Scientist: This site on a bacterial carboxymuconolactone decarboxylase-like domain-containing protein is mostly helical, with leucines and phenylalanines alongside arginines and serines. How does a minibinder cover the greasy side chains while accommodating the polar ones?

The target is: MTAPMISAYALRSLGRALSRPWALRGKSLGPALREQLILRVSSINQCTVCSAVHGGVARFEGLTDDDIRKARNPLADEQQDESTRLLLRYAEIRTADLERDFPDVVEAFDRTFPEPVKQEVRTVVDLFTFNNRFNNTWEGLLPGASRRRASMGLTGPREAK

The starting binder, 84 residues long, is: MKSEEEYLELYLEVENILKKIYNIYKEFKLSKAGKKFYRDLFEMLYNFGKGFVLFLPKDKQKILNKILEEIKKNFEELVKEKEV

Colleague: It uses two helices. The first runs along the target from S7 to P21, with binder E9 and E13 forming salt bridges to target R12. The second meets target L14, F130 and F134. All structures and outcomes here are computed predictions, untested by experiment. Each design is compared with the parent sequence, meaning the best one so far.

Scientist: What does K20Y+F52I do to the binder?

Colleague: It is predicted to be strongly deleterious. Binder K20 hydrogen-bonds to target S19 and the G15 backbone, while F52 grazes target L11. Losing lysine's flexible hydrogen-bond donor may matter, but this design cannot be placed reliably on the target, so its contacts are unknown.

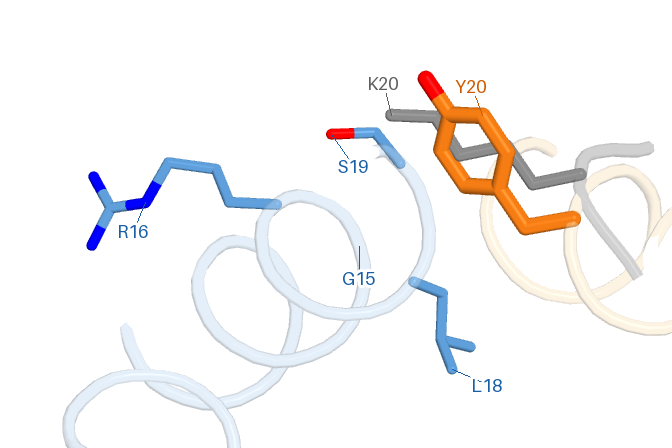
Binder K20Y beside target G15, R16, L18 and S19, with the old side chain gray, the new one orange and target residues blue. In every panel, a dashed line is a polar contact in that particular model; a bond that most other predictions lack is treated as absent in the text.

Scientist: And E9Y+M44F?

Colleague: That is expected to hurt badly. It removes one acidic partner of target R12 and puts a rigid ring where methionine lies against target F130 and F134. No dependable bound structure emerges, and either substitution could be responsible.

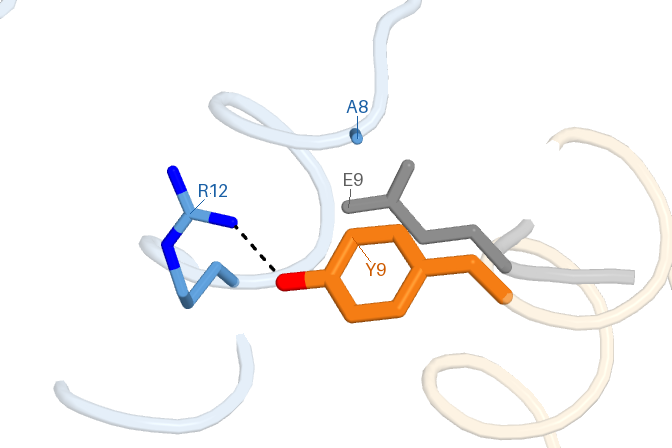
Binder E9Y with target A8 and R12.

Scientist: How about E9L+I21T?

Colleague: This pair is also predicted to be strongly deleterious, and its placement is uncertain. Leucine cannot replace E9's salt bridge to target R12, and threonine adds polarity where I21 brushes target L18.

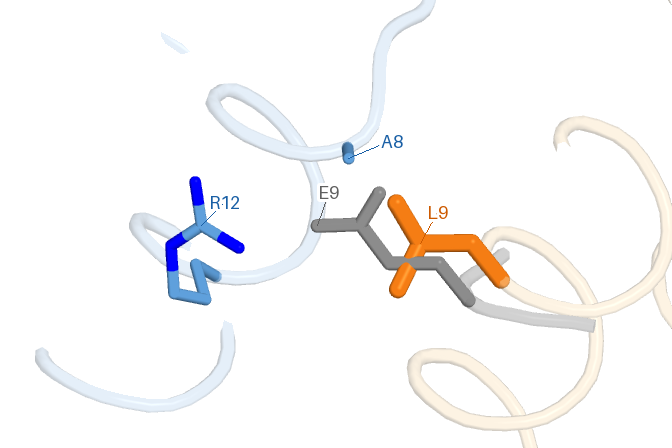
Binder E9L near target A8 and R12.

Scientist: What happens with K20R+F28S?

Colleague: It is expected to hurt. Arginine keeps the charge near target G15 and S19 but changes the hydrogen-bond geometry, while serine removes the ring resting on target P21. Without a trustworthy model of the complex, both explanations are tentative.

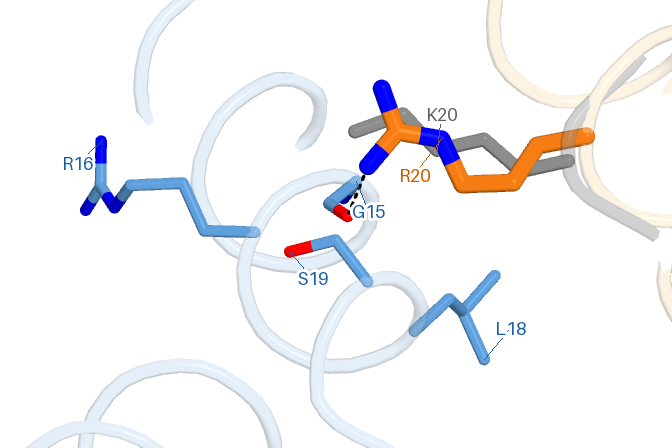
Binder K20R with target G15, R16, L18 and S19.

Scientist: And I17A+F48M?

Colleague: It is predicted to be strongly beneficial and becomes the parent sequence. I17 sits against target L11 and L14, whereas alanine only skims L14 and L18. M48 reaches target F130 as well as the F134 that phenylalanine touches. Binder K20 also gains contact with target L18, and binder L41 with target L14. A smaller side chain and a more flexible one may let the helices settle better, though neither can be credited alone.

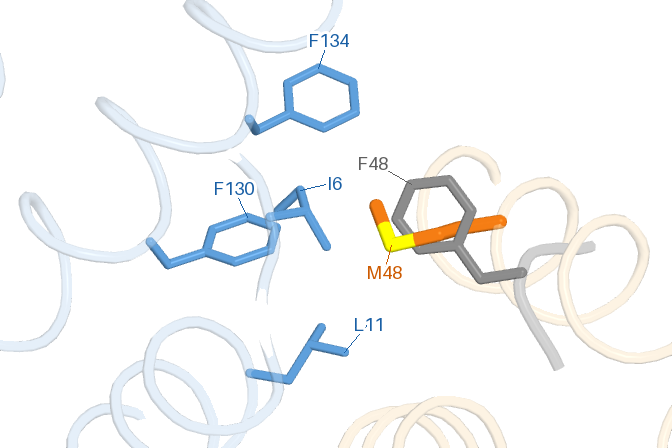
Binder F48M among target I6, L11, F130 and F134.

Scientist: What does L10M do on that background?

Colleague: It is expected to help, so it is carried forward. Methionine touches the same target residues as leucine, S7, A8 and L11, and binder F52 now rests against target L11 too. The unbranched chain may fit this patch more comfortably.

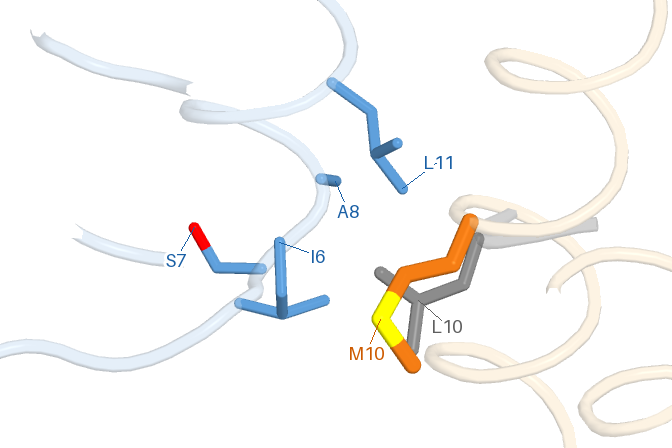
Binder L10M with target I6, S7, A8 and L11.

Scientist: And M10Y?

Colleague: Tyrosine is predicted to be deleterious. It still meets target S7, A8 and L11, but binder E13 loses its salt bridge to target R12, and binder L41 leaves target L14. The ring probably shifts the rest of the interface.

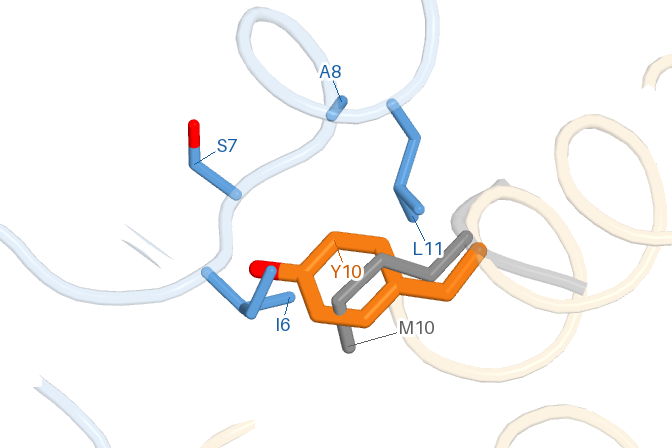
Binder M10Y beside target I6, S7, A8 and L11.

Scientist: What about M10Q+I21F?

Colleague: It is expected to hurt severely, with no reliable binding arrangement. Glutamine brings a polar amide where methionine covers target A8 and L11, and phenylalanine adds bulk where I21 now meets target L18. Either could spoil the fit.

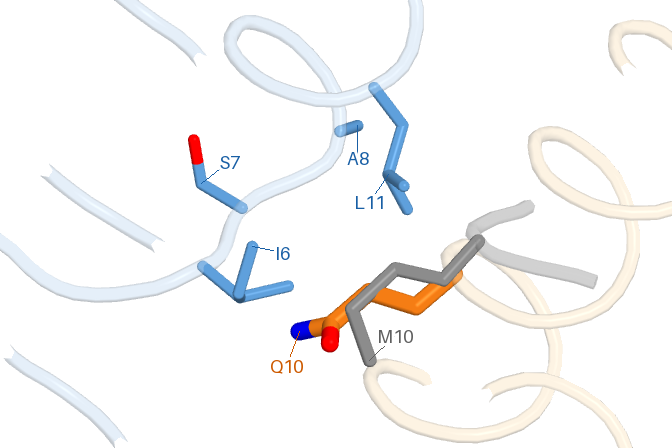
Binder M10Q near target I6, S7, A8 and L11.

Scientist: How does E13D+M44W fare?

Colleague: It is predicted to be strongly deleterious. D13 keeps contact with target L11 but loses both packing and the salt bridge with R12, plausibly because aspartate is one carbon shorter. W44 keeps target F134 but trades F130 for W138, which may contribute.

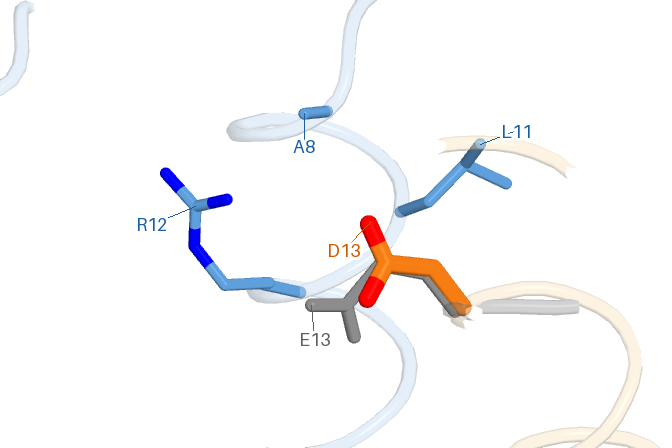
Binder E13D with target A8, L11 and R12.

Scientist: And L41F?

Colleague: That is predicted to be neutral, so the parent sequence stands. The ring keeps target L14 and adds F130, but binder L45 loses target F130 and binder M48 loses target I6. Binder K20 swaps its hydrogen bond to target G15 for packing against S19. Gains and losses seem to cancel.

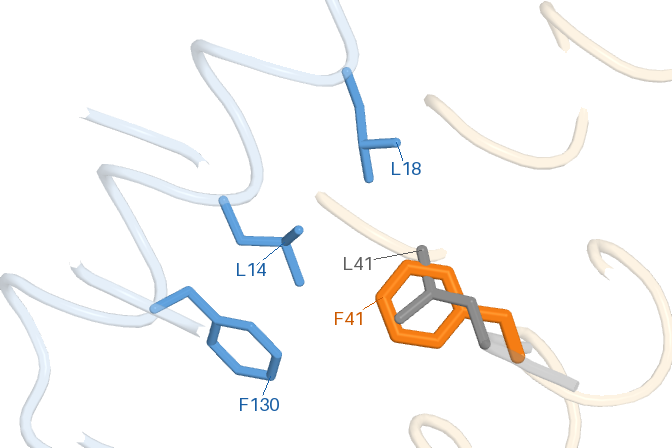
Binder L41F among target L14, L18 and F130.

Scientist: What about E13D+K29I?

Colleague: It is expected to hurt greatly, and its position on the target is unresolved. Binder K29, in a loop, only grazes target R25, whereas E13 pairs with target R12. Two poor designs now share D13, which casts suspicion on the shorter acid without isolating it.

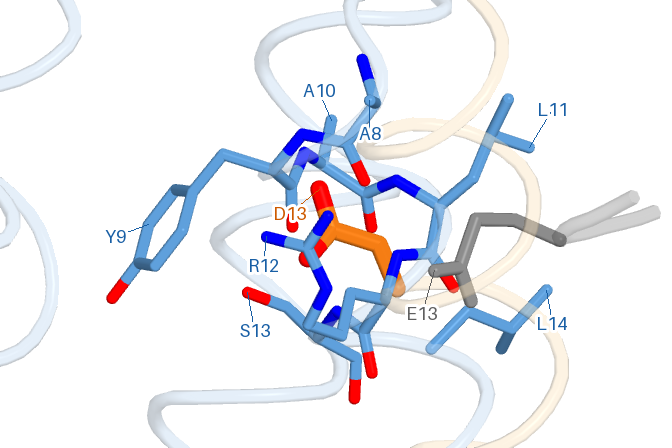
Binder E13D, laid onto the earlier design's pose, with target residues A8 through L14.

Scientist: And M44S alone?

Colleague: It is expected to make little difference and is not kept. Serine retains target F134 and loses F130, but binder M48 picks up that contact, which may compensate.

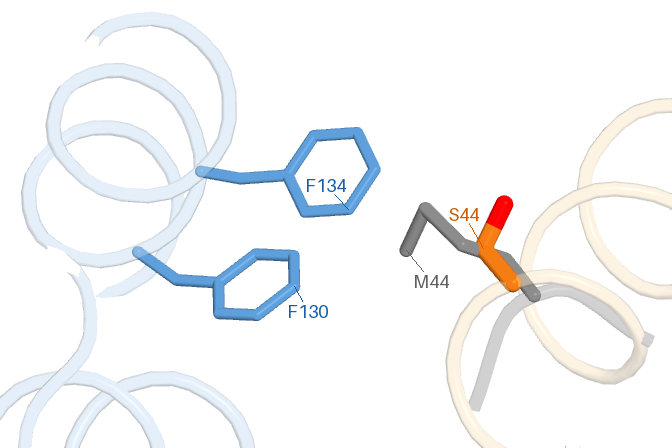
Binder M44S beside target F130 and F134.

Scientist: What does A17K+M48S do?

Colleague: It is predicted to be strongly deleterious. Lysine presses against target L14 and G15, and binder K20 loses its hold on that glycine. Serine gives up methionine's contact with target I6 and scarcely reaches F134. Binder F52 moves from target L11 to I6, and binder F37 gains target L127. Crowding on one helix and lost packing on the other could both contribute.

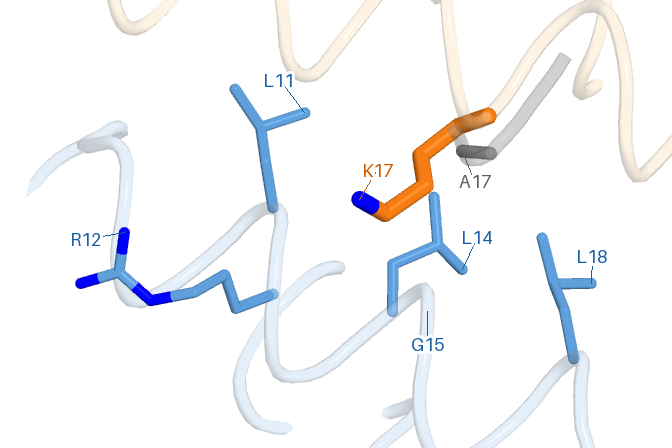
Binder A17K with target L11, R12, L14, G15 and L18.

Scientist: And A17F?

Colleague: This single substitution is expected to hurt badly. No credible complex is predicted, but alanine lies close to target L14 and L18, so a ring there may simply lack room.

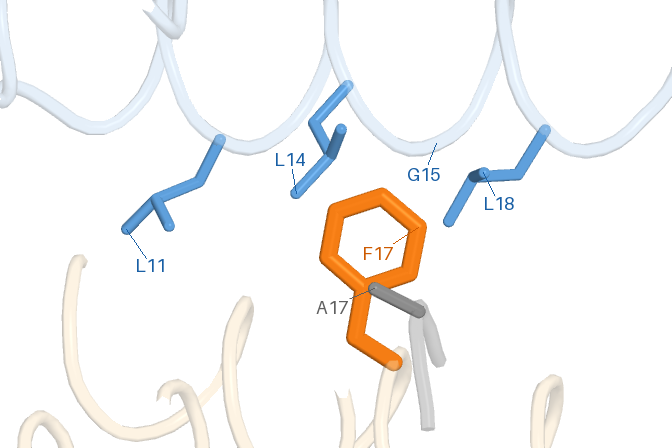
Binder A17F near target L11, L14, G15 and L18.

Scientist: How about I24W+M48A?

Colleague: It is predicted to be strongly deleterious. Where I24 touches target L18 and P21, tryptophan meets P21 and W22 and hydrogen-bonds to the L18 backbone. Binder K2 also gains a hydrogen bond to the target I6 backbone. However, binder F28 loses target P21, and A48 has no lasting contact in place of methionine's with target I6 and F134. The lost packing may outweigh the new bonds.

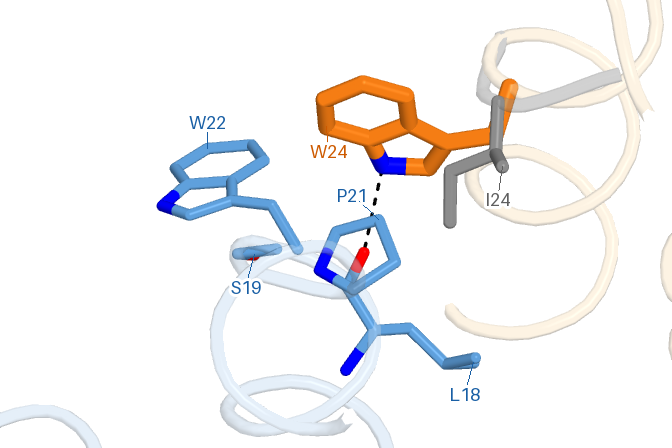
Binder I24W with target L18, S19, P21 and W22.

Scientist: And A17W+L45D?

Colleague: Together they are expected to hurt severely. Tryptophan adds great bulk near target L14 and L18, and aspartate puts a charge where leucine covers target L14 and F130. Crowding and the cost of burying an acid are plausible causes, although no reliable structure shows either.

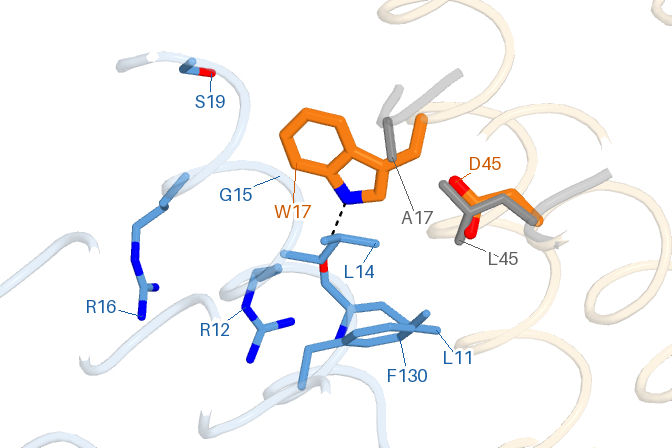
Binder A17W+L45D with target L11, R12, L14, G15, R16, S19 and F130.

Scientist: What happens with K2Y+L41A?

Colleague: It is predicted to be beneficial and becomes the parent sequence. In a loop where K2 only brushes target I6, tyrosine hydrogen-bonds to that residue's backbone. Binder position 41 switches from target L14 to L18, while binder M10, E13 and I24 gain target I6, A8 and S19, respectively. In exchange, binder E9 loses target A8 and R12, and binder K20 loses its hydrogen bond to target G15. The binder seems to reseat itself, and either substitution could drive that.

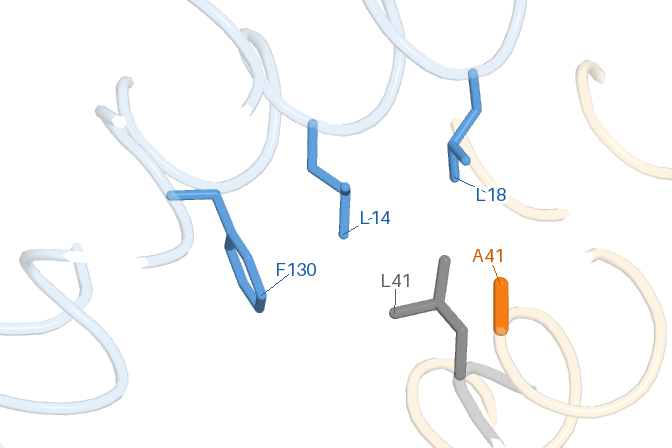
Binder L41A among target L14, L18 and F130.

Scientist: And I21T?

Colleague: It is predicted to be neutral, so isoleucine stays. Threonine touches target L18 more lightly, at no evident cost. That points toward E9L as the problem in the earlier E9L+I21T design, although the parent sequence differs.

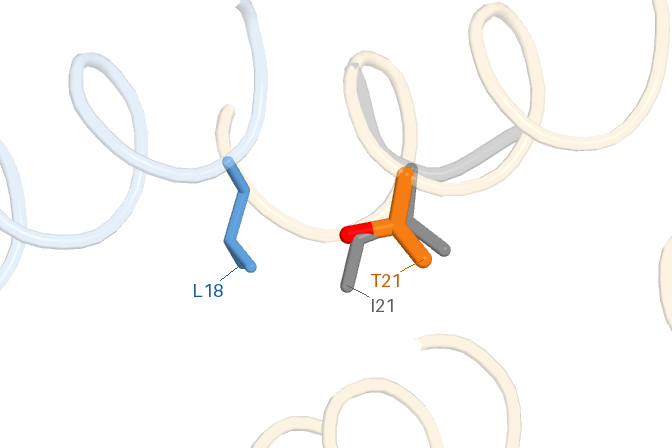
Binder I21T beside target L18.

Scientist: Which design is best overall?

Colleague: The one carrying K2Y+L10M+I17A+L41A+F48M. Together these are predicted to be strongly beneficial relative to the start, and the interface is modelled with confidence.

Its sequence is: MYSEEEYLEMYLEVENALKKIYNIYKEFKLSKAGKKFYRDAFEMLYNMGKGFVLFLPKDKQKILNKILEEIKKNFEELVKEKEV

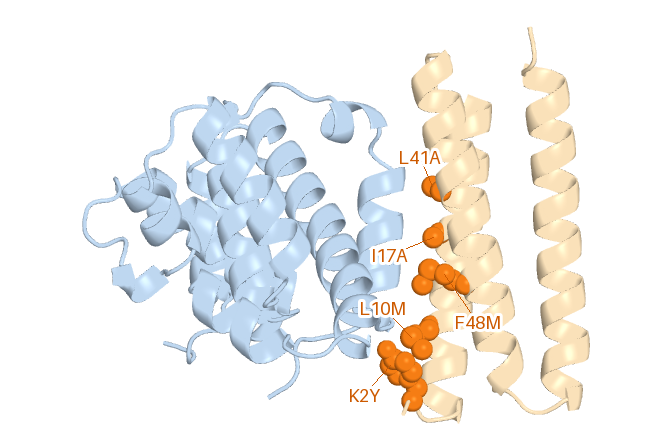
The whole final complex, with the target pale blue, the binder pale orange and side chains that differ from the start as orange spheres.

Scientist: So what does this target want from a binder?

Colleague: The predictions favor a hydrophobic face with carefully sized side chains. Flexible methionines suit binder position 10, against target I6, S7, A8 and L11, and position 48, against target I6, L11, F130 and F134. They also favor a small residue at binder position 17 and, at 13, a glutamate long enough to reach target R12.

Around these, binder V14 and F52 cover target L11, binder L45 covers target L14, and binder I24 and F28 cover target P21. Binder I21, F37, Y38 and A41 surround target L18, and binder Y2 and Y38 hydrogen-bond to the target backbone. The binder has some latitude at 21, 41 and 44, where threonine, phenylalanine and serine, respectively, are predicted to be neutral.

The clearest things to avoid in the binder are bulk at 17 and tyrosine at 10. With less certainty, because those substitutions come in pairs, the predictions also disfavor a shorter acid at 13, a small side chain at 48 and a charge at 45.